Q: The target is shikimate kinase from Litorimonas taeanensis.

Target sequence: MKLSRTDFEAHFSAGTLRLAFIGMSNIGKSYTASRLAKSYNFELIEIDQLIQDEMGHSDMEAFAQWQGQPYSEGYAKREMESTALETRALEKAMNAEGSNIILDTPGSVIYTGEKTLKALQSTHYIVYISASDERVEGLKKQYFANPKPLIWREHYQKASHQSNEEAILTSFPKLLTARARTYEDLADITLPSEFILDAKNQVSDIFDFLKPAI

Starting binder: SFAEELREIAEAFRNLAKEFGEFPNPSLSNLSFFIQEHLENLEAFLADVAGSGPSEEERKEVLKIARDQIREIAEFARDFLRRFRRRRRRR

Predicted starting complex, target first:
Amino acid sequence: MKLSRTDFEAHFSAGTLRLAFIGMSNIGKSYTASRLAKSYNFELIEIDQLIQDEMGHSDMEAFAQWQGQPYSEGYAKREMESTALETRALEKAMNAEGSNIILDTPGSVIYTGEKTLKALQSTHYIVYISASDERVEGLKKQYFANPKPLIWREHYQKASHQSNEEAILTSFPKLLTARARTYEDLADITLPSEFILDAKNQVSDIFDFLKPAI
Amino acid sequence: SFAEELREIAEAFRNLAKEFGEFPNPSLSNLSFFIQEHLENLEAFLADVAGSGPSEEERKEVLKIARDQIREIAEFARDFLRRFRRRRRRR
């Protein structure tokens, strides 16, 4: 939901501001959401926590292992089931009542469907935490060291000469690029990671950055 | 002194890095990379300020920023670990 600076400030003062953080899932995005929530008294809703609550006693590590890699047998079905779980959690979170709210969404939020995303866009100010070139390299390095299951959709591509692992490594940058374009289209404002990582910028500078220029 | 306080902040960096910097658990490696990345950026910030000939007021502000950020990072990391351990035990 696009906001003017005046509307943003009015919603914040009234306790009706709804932020949704999107971008590749990483601890830095969660850290930023946590800092803003603490300093400006937002309720923080973590969609991953809602997914875990719906799954009962399963942990996220077990969930990721169950989902598997895109070359695993049955991956497409598990991908659909994961997306369905996230969609239900997001719909529940979008209807949360209370004061000002930040939703911290998984990187796969963009796959929850057109109806759900339109609802999110109509009710939330969407903040994209973008990755600099350096953070993209960091994400690739982290993934290479500890490959985790992701929602790959059509972006896993294996050439005949590649191993499964080689195909993951060459496909991962393509996945990141495709997701970045979708996040940019969905977002109301883009918050660069280098702005957040710059120690000169305090949480108040981050909050001021979120306010529309006009 | 400003130099002594910078040394104390550098020691707090090293202690934080030791506490969280090398996890054998793959699911926690992202926490390690996060902590390292923030400490490197904070170190670069302190070096820039130290080299710029800062005023007494700038020194106080920089030290407050550094201490607050180390505290916030440590609190977030501890909360993350606590929630991670609770999730593993809920099964």

Every structure and binding outcome here is computed rather than measured.

The first mutant changes binder glutamate 61 to arginine and isoleucine 73 to leucine. Glu61 grazes the target's Gln202, and Ile73 rests against its Tyr31. What happens?

A: Predicted affinity increases, making this the running best. Leu73 still packs against target Tyr31 and adds a backbone hydrogen bond to it, while Arg61 has no stable contact. Leucine may fit better, but neither mutation is tested alone.

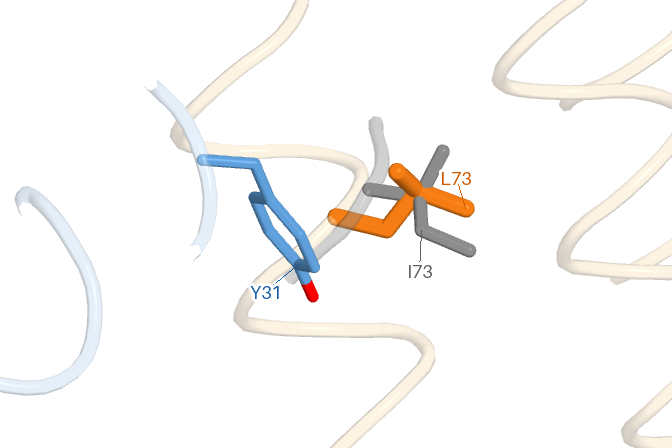
Isoleucine 73 to leucine beside target Tyr31, with the old side chain gray, the new one orange and target residues blue. Throughout, dashed lines are the polar contacts of just the one model drawn; only those that persist from model to model count as bonds in the text.

Q: What about glutamate 37 to methionine, with leucine 73 back to isoleucine? Glu37 forms a salt bridge with target Arg135, and Leu73 holds target Tyr31.

A: The mutant scores below the running best. Met37 leans on target Leu197 but cannot pair with a charge, and Ile73 lacks the backbone hydrogen bond. Either loss could matter.

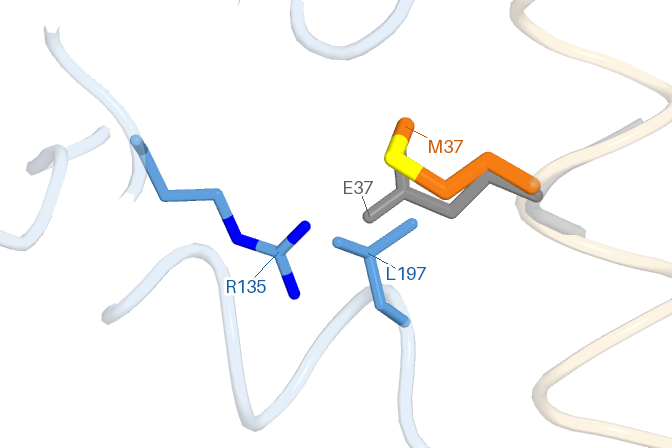
Glutamate 37 to methionine, with target Arg135 and Leu197.

Q: Binder Phe76 lies against the target's helical residues Ile27, Ser30, Tyr31 and Ser34. How does phenylalanine 76 to tyrosine fare?

A: It is predicted to impair binding. Tyr76 keeps three of those partners, but both it and binder Phe80 lose target Ile27. The added hydroxyl probably disturbs snug nonpolar packing.

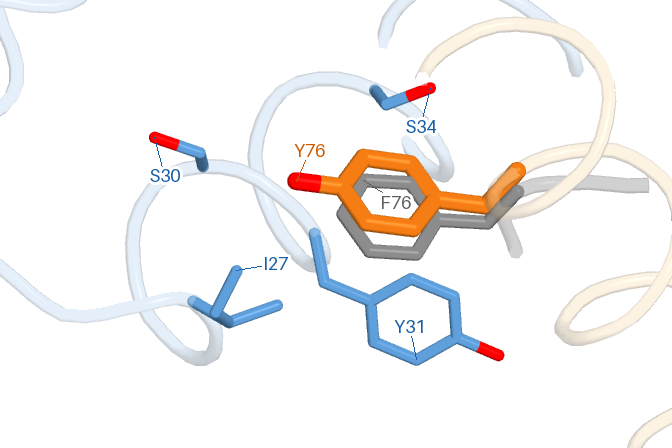
Phenylalanine 76 to tyrosine, with target Ile27, Ser30, Tyr31 and Ser34.

Q: And phenylalanine 76 to glutamate, with arginine 88 to tyrosine? Phe76 covers that same patch, while Arg88 only brushes target Asp59.

A: Predicted affinity decreases sharply, and no reliable pose emerges. Putting a charge where a nonpolar ring packed is a plausible cause, though the other mutation may contribute.

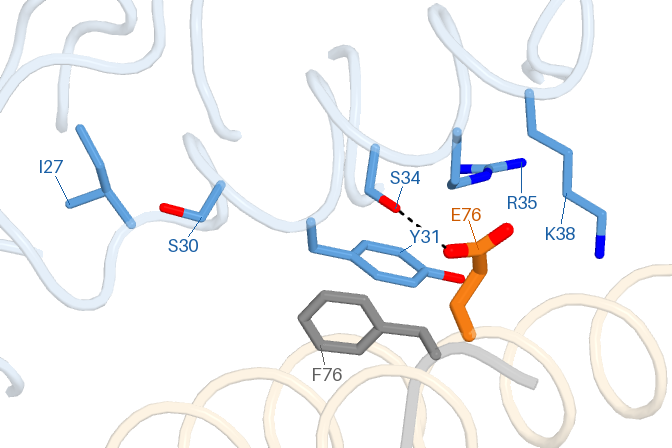
Phenylalanine 76 to glutamate, with target Ile27, Ser30, Tyr31, Ser34, Arg35 and Lys38.

Q: Suppose we change isoleucine 65 to leucine and glutamate 72 to lysine. Ile65 touches target Gln202, and Glu72 pairs with target Arg35.

A: This scores far below the running best, with the binder's placement too uncertain to read contacts from. Lys72 would face a like charge in target Arg35, which seems more disruptive than the conservative swap at 65.

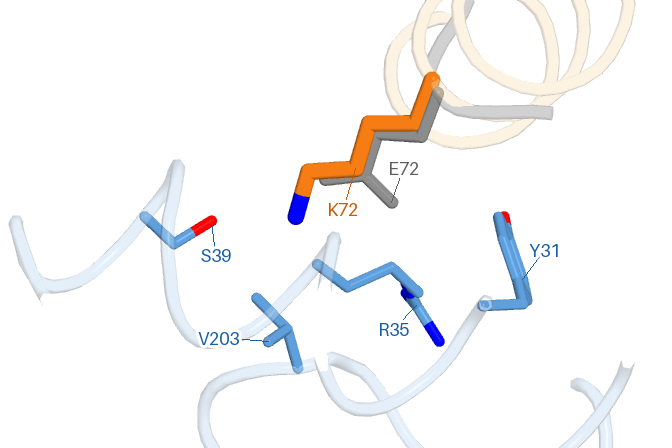
Glutamate 72 to lysine, laid onto the earlier design's pose, with target Tyr31, Arg35, Ser39 and Val203.

Q: What if asparagine 30 to glycine accompanies phenylalanine 76 to tyrosine? Asn30 meets target Gln142, and Phe76 sits on the patch around target Ile27.

A: The pair is predicted to diminish binding. Gly30 only skims target Asn26, Gln142 and Lys148, and Tyr76 again loses target Ile27. Glycine may also loosen the binder's second helix, but tyrosine alone already carries a predicted cost.

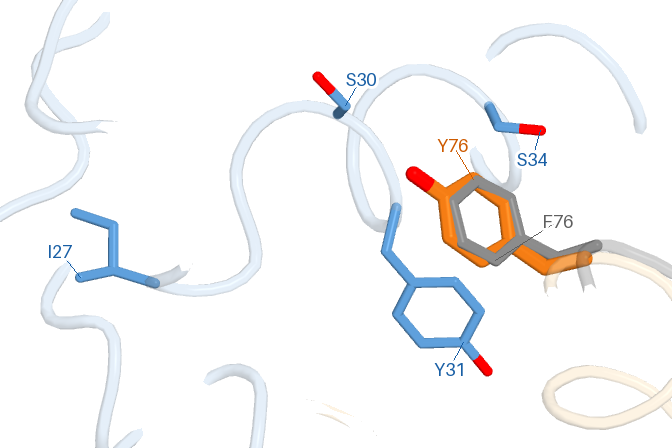
Phenylalanine 76 to tyrosine, shown with target Ile27, Ser30, Tyr31 and Ser34.

Q: How about glutamine 69 to lysine and phenylalanine 76 to asparagine? Gln69 hydrogen-bonds to the backbone of target Ala199, while Phe76 spans target Ile27, Ser30, Tyr31 and Ser34.

A: Predicted affinity decreases greatly, and the binder shifts. Lys69 touches target Ala199 and bonds to the target's Asn201 backbone, but sits near its positive Arg35. Asn76 touches only target Tyr31 and Arg35. Repulsion and lost nonpolar packing may both contribute.

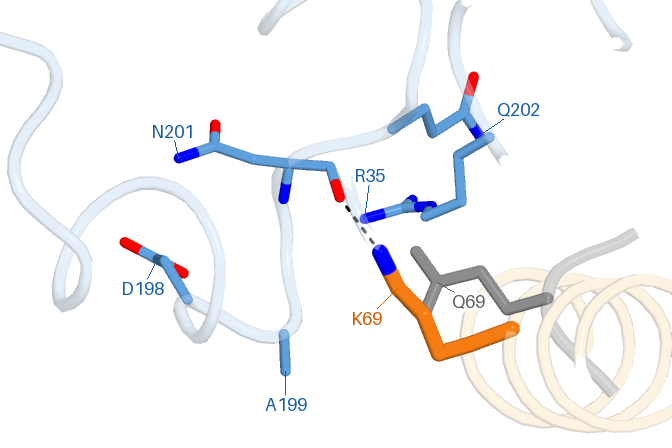
Glutamine 69 to lysine, with target Arg35, Asp198, Ala199, Asn201 and Gln202.

Q: Binder Phe33 rests on target Gln142. What does phenylalanine 33 to glycine do?

A: Predicted affinity is essentially unchanged, so the running best stays. Gly33 has no lasting contact, while binder Asp68 gains a hydrogen bond to target Gln202. A ring against a polar side chain apparently adds little.

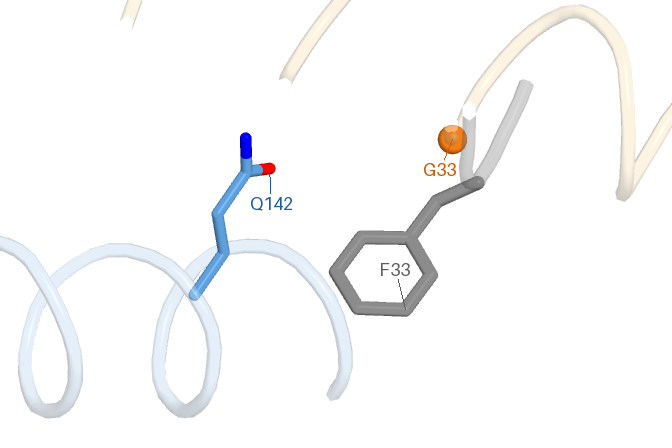
Phenylalanine 33 to glycine, with target Gln142.

Q: And glutamate 72 to aspartate, in the third helix, where Glu72 forms its salt bridge with target Arg35?

A: This is predicted to boost binding and becomes the running best. Asp72 keeps the bridge and also packs against target Tyr31 and Arg35. The shorter acid seems to fit more closely, even though binder Leu73 loses its backbone hydrogen bond and binder Asp79 its bridge to target Lys38.

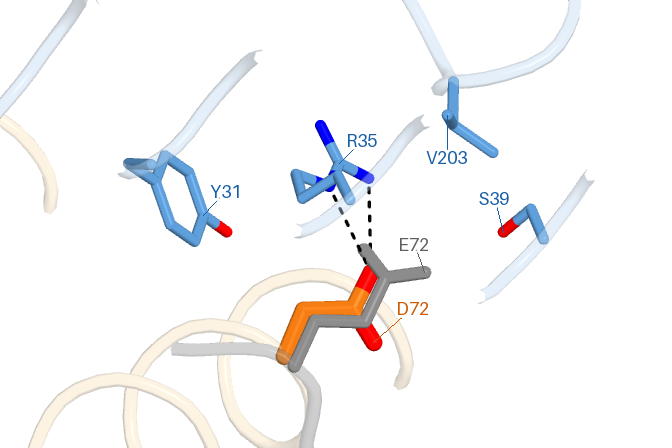
Glutamate 72 to aspartate, with target Tyr31, Arg35, Ser39 and Val203.

Q: What follows from histidine 38 to phenylalanine and aspartate 79 to glutamate? His38 contacts target Leu197, and Asp79 now has no regular partner.

A: The mutant scores about level with the running best and is not kept. Phe38 rests on the same leucine, and Glu79 finds no partner either. Either ring appears to serve at 38.

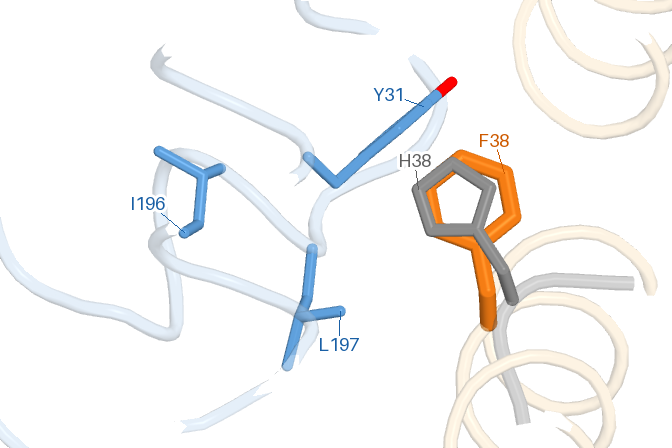
Histidine 38 to phenylalanine, with target Tyr31, Ile196 and Leu197.

Q: Consider phenylalanine 34 to leucine and isoleucine 65 to alanine. Phe34 packs against target Ile27, Gly28 and Tyr31, and Ile65 against target Gln202.

A: Predicted affinity increases, and both mutations enter the running best. Leu34 keeps target Ile27 and Tyr31, and Ala65 still reaches target Gln202. Binder Gln69 trades its bond to target Ala199 for packing and a hydrogen bond with target Tyr31, while binder Asn41 meets target Leu197. Smaller side chains may let the helices settle, though their separate effects are unknown.

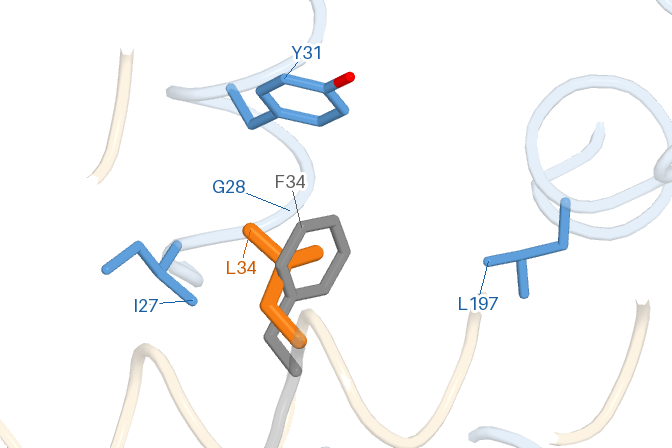
Phenylalanine 34 to leucine, with target Ile27, Gly28, Tyr31 and Leu197.

Q: Neither binder Leu39 nor Arg59 touches the target consistently. What about leucine 39 to alanine and arginine 59 to alanine?

A: They are predicted to impair binding severely. Neither alanine contacts the target, yet binder Gln69 loses target Tyr31 and binder Asn41 loses target Leu197. Direct contacts do not explain this; the original side chains may support the binder's fold.

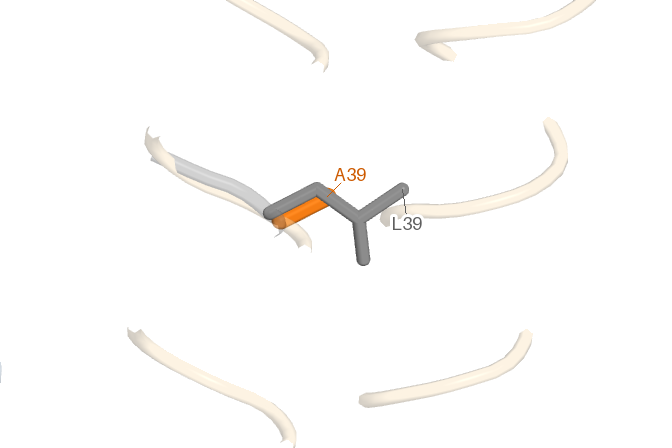
Leucine 39 to alanine, with no target residue close enough to draw.

Q: Take proline 26 to alanine with phenylalanine 76 to tyrosine. Pro26 sits against target Asn146, and Phe76 against the patch around target Ile27.

A: That scores below the running best. Ala26 merely grazes target Asn146 and Lys148, and binder Tyr76, Leu31 and Leu34 all lack contact with target Ile27. Uncovering that isoleucine is a likely cost, as in the earlier tyrosine mutants.

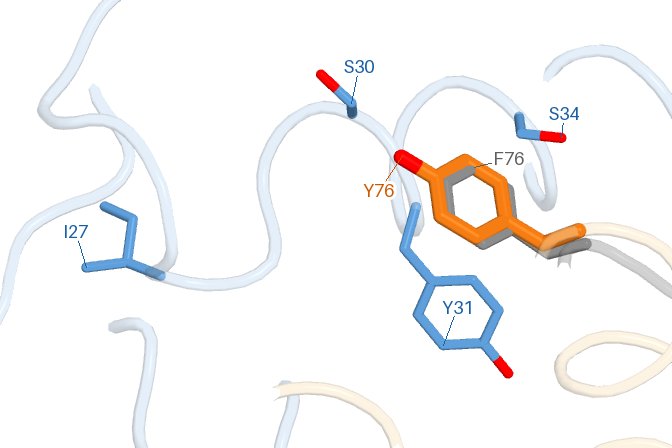
Phenylalanine 76 to tyrosine, near target Ile27, Ser30, Tyr31 and Ser34.

Q: How do asparagine 30 to glutamine and aspartate 72 back to glutamate compare? Asn30 now touches target Ile27 and Asn146, while Asp72 packs on target Tyr31 and bridges to its Arg35.

A: Predicted affinity decreases. Gln30 keeps only target Ile27, and Glu72 keeps only the salt bridge. This agrees with the earlier preference for aspartate, leaving glutamine's share uncertain.

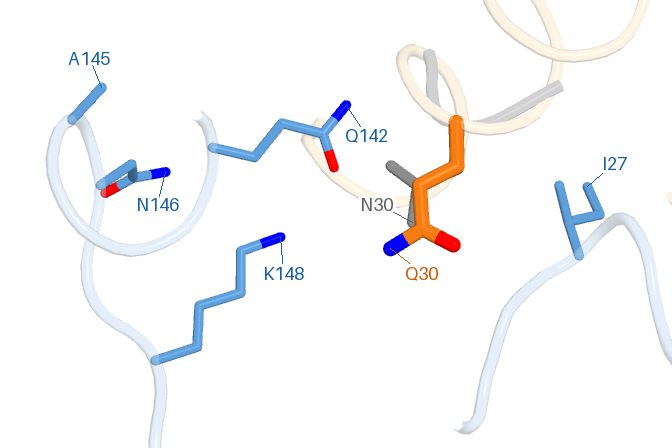
Asparagine 30 to glutamine, with target Ile27, Gln142, Ala145, Asn146 and Lys148.

Q: What about glutamate 37 to glycine and phenylalanine 45 to proline? Glu37 pairs with target Arg135, and Phe45 lies along target Lys200.

A: Together they are predicted to diminish binding. Gly37 loses the bridge, and Pro45 touches target Ala199 instead. Beyond the missing charge, both residues tend to destabilize helices, and both sit in the second helix.

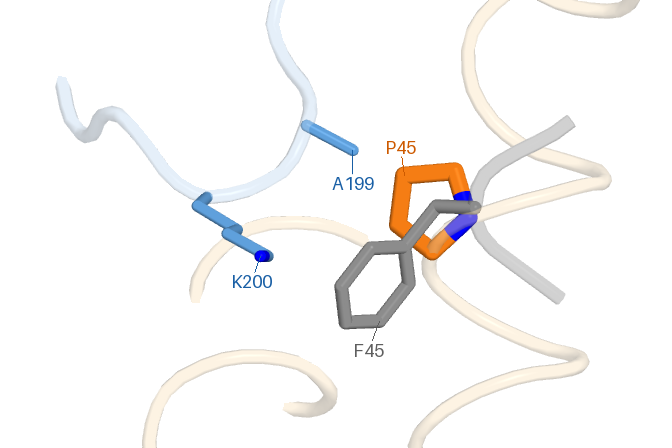
Phenylalanine 45 to proline, with target Ala199 and Lys200.

Q: And leucine 31 to alanine with glutamate 75 to histidine? Leu31 packs against target Ile27, and Glu75 forms a salt bridge with target Lys38.

A: The mutant scores far below the running best. Ala31 loses its contact, binder Leu34 also leaves target Ile27, and His75 hardly reaches target Lys38. Losing nonpolar cover and a charge pair together probably explains the drop.

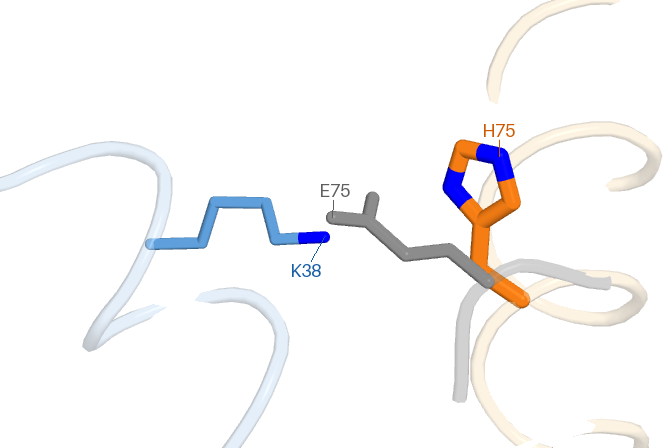
Glutamate 75 to histidine, with target Lys38.

Q: Which design is best overall?

A: It carries phenylalanine 34 to leucine, glutamate 61 to arginine, isoleucine 65 to alanine, glutamate 72 to aspartate and isoleucine 73 to leucine. It scores far above the start, with a confidently predicted interface in which binder Arg61 now pairs with target Asp205.

Final binder: SFAEELREIAEAFRNLAKEFGEFPNPSLSNLSFLIQEHLENLEAFLADVAGSGPSEEERKRVLKAARDQIRDLAEFARDFLRRFRRRRRRR

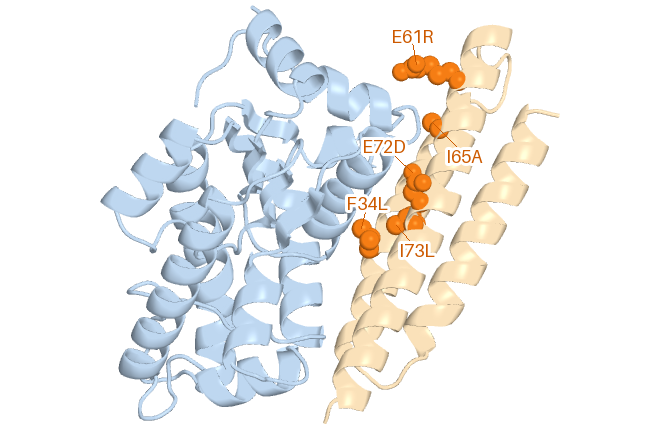
The whole final complex, with the target pale blue, the binder pale orange and side chains that differ from the start as orange spheres.

Q: What does this target want from a binder?

A: The predictions favor nonpolar cover over target Ile27 and Tyr31, supplied by binder Leu31, Leu34, Leu73, Phe76 and Phe80, with binder Gln69 hydrogen-bonding alongside. Around that core they favor acids facing the target's positive residues: binder Asp72 at Arg35, Glu37 at Arg135 and Glu75 at Lys38. Binder position 65 accepts a small side chain, 38 takes either ring tried, and 33 can lose its ring.

They disfavor a hydroxyl or other polar replacement at binder position 76, lysine near target Arg35, removing those acids, and trimming binder Leu39 and Arg59 together. Much of this rests on paired mutations; the clearest single preferences are phenylalanine over tyrosine at 76 and aspartate over glutamate at 72.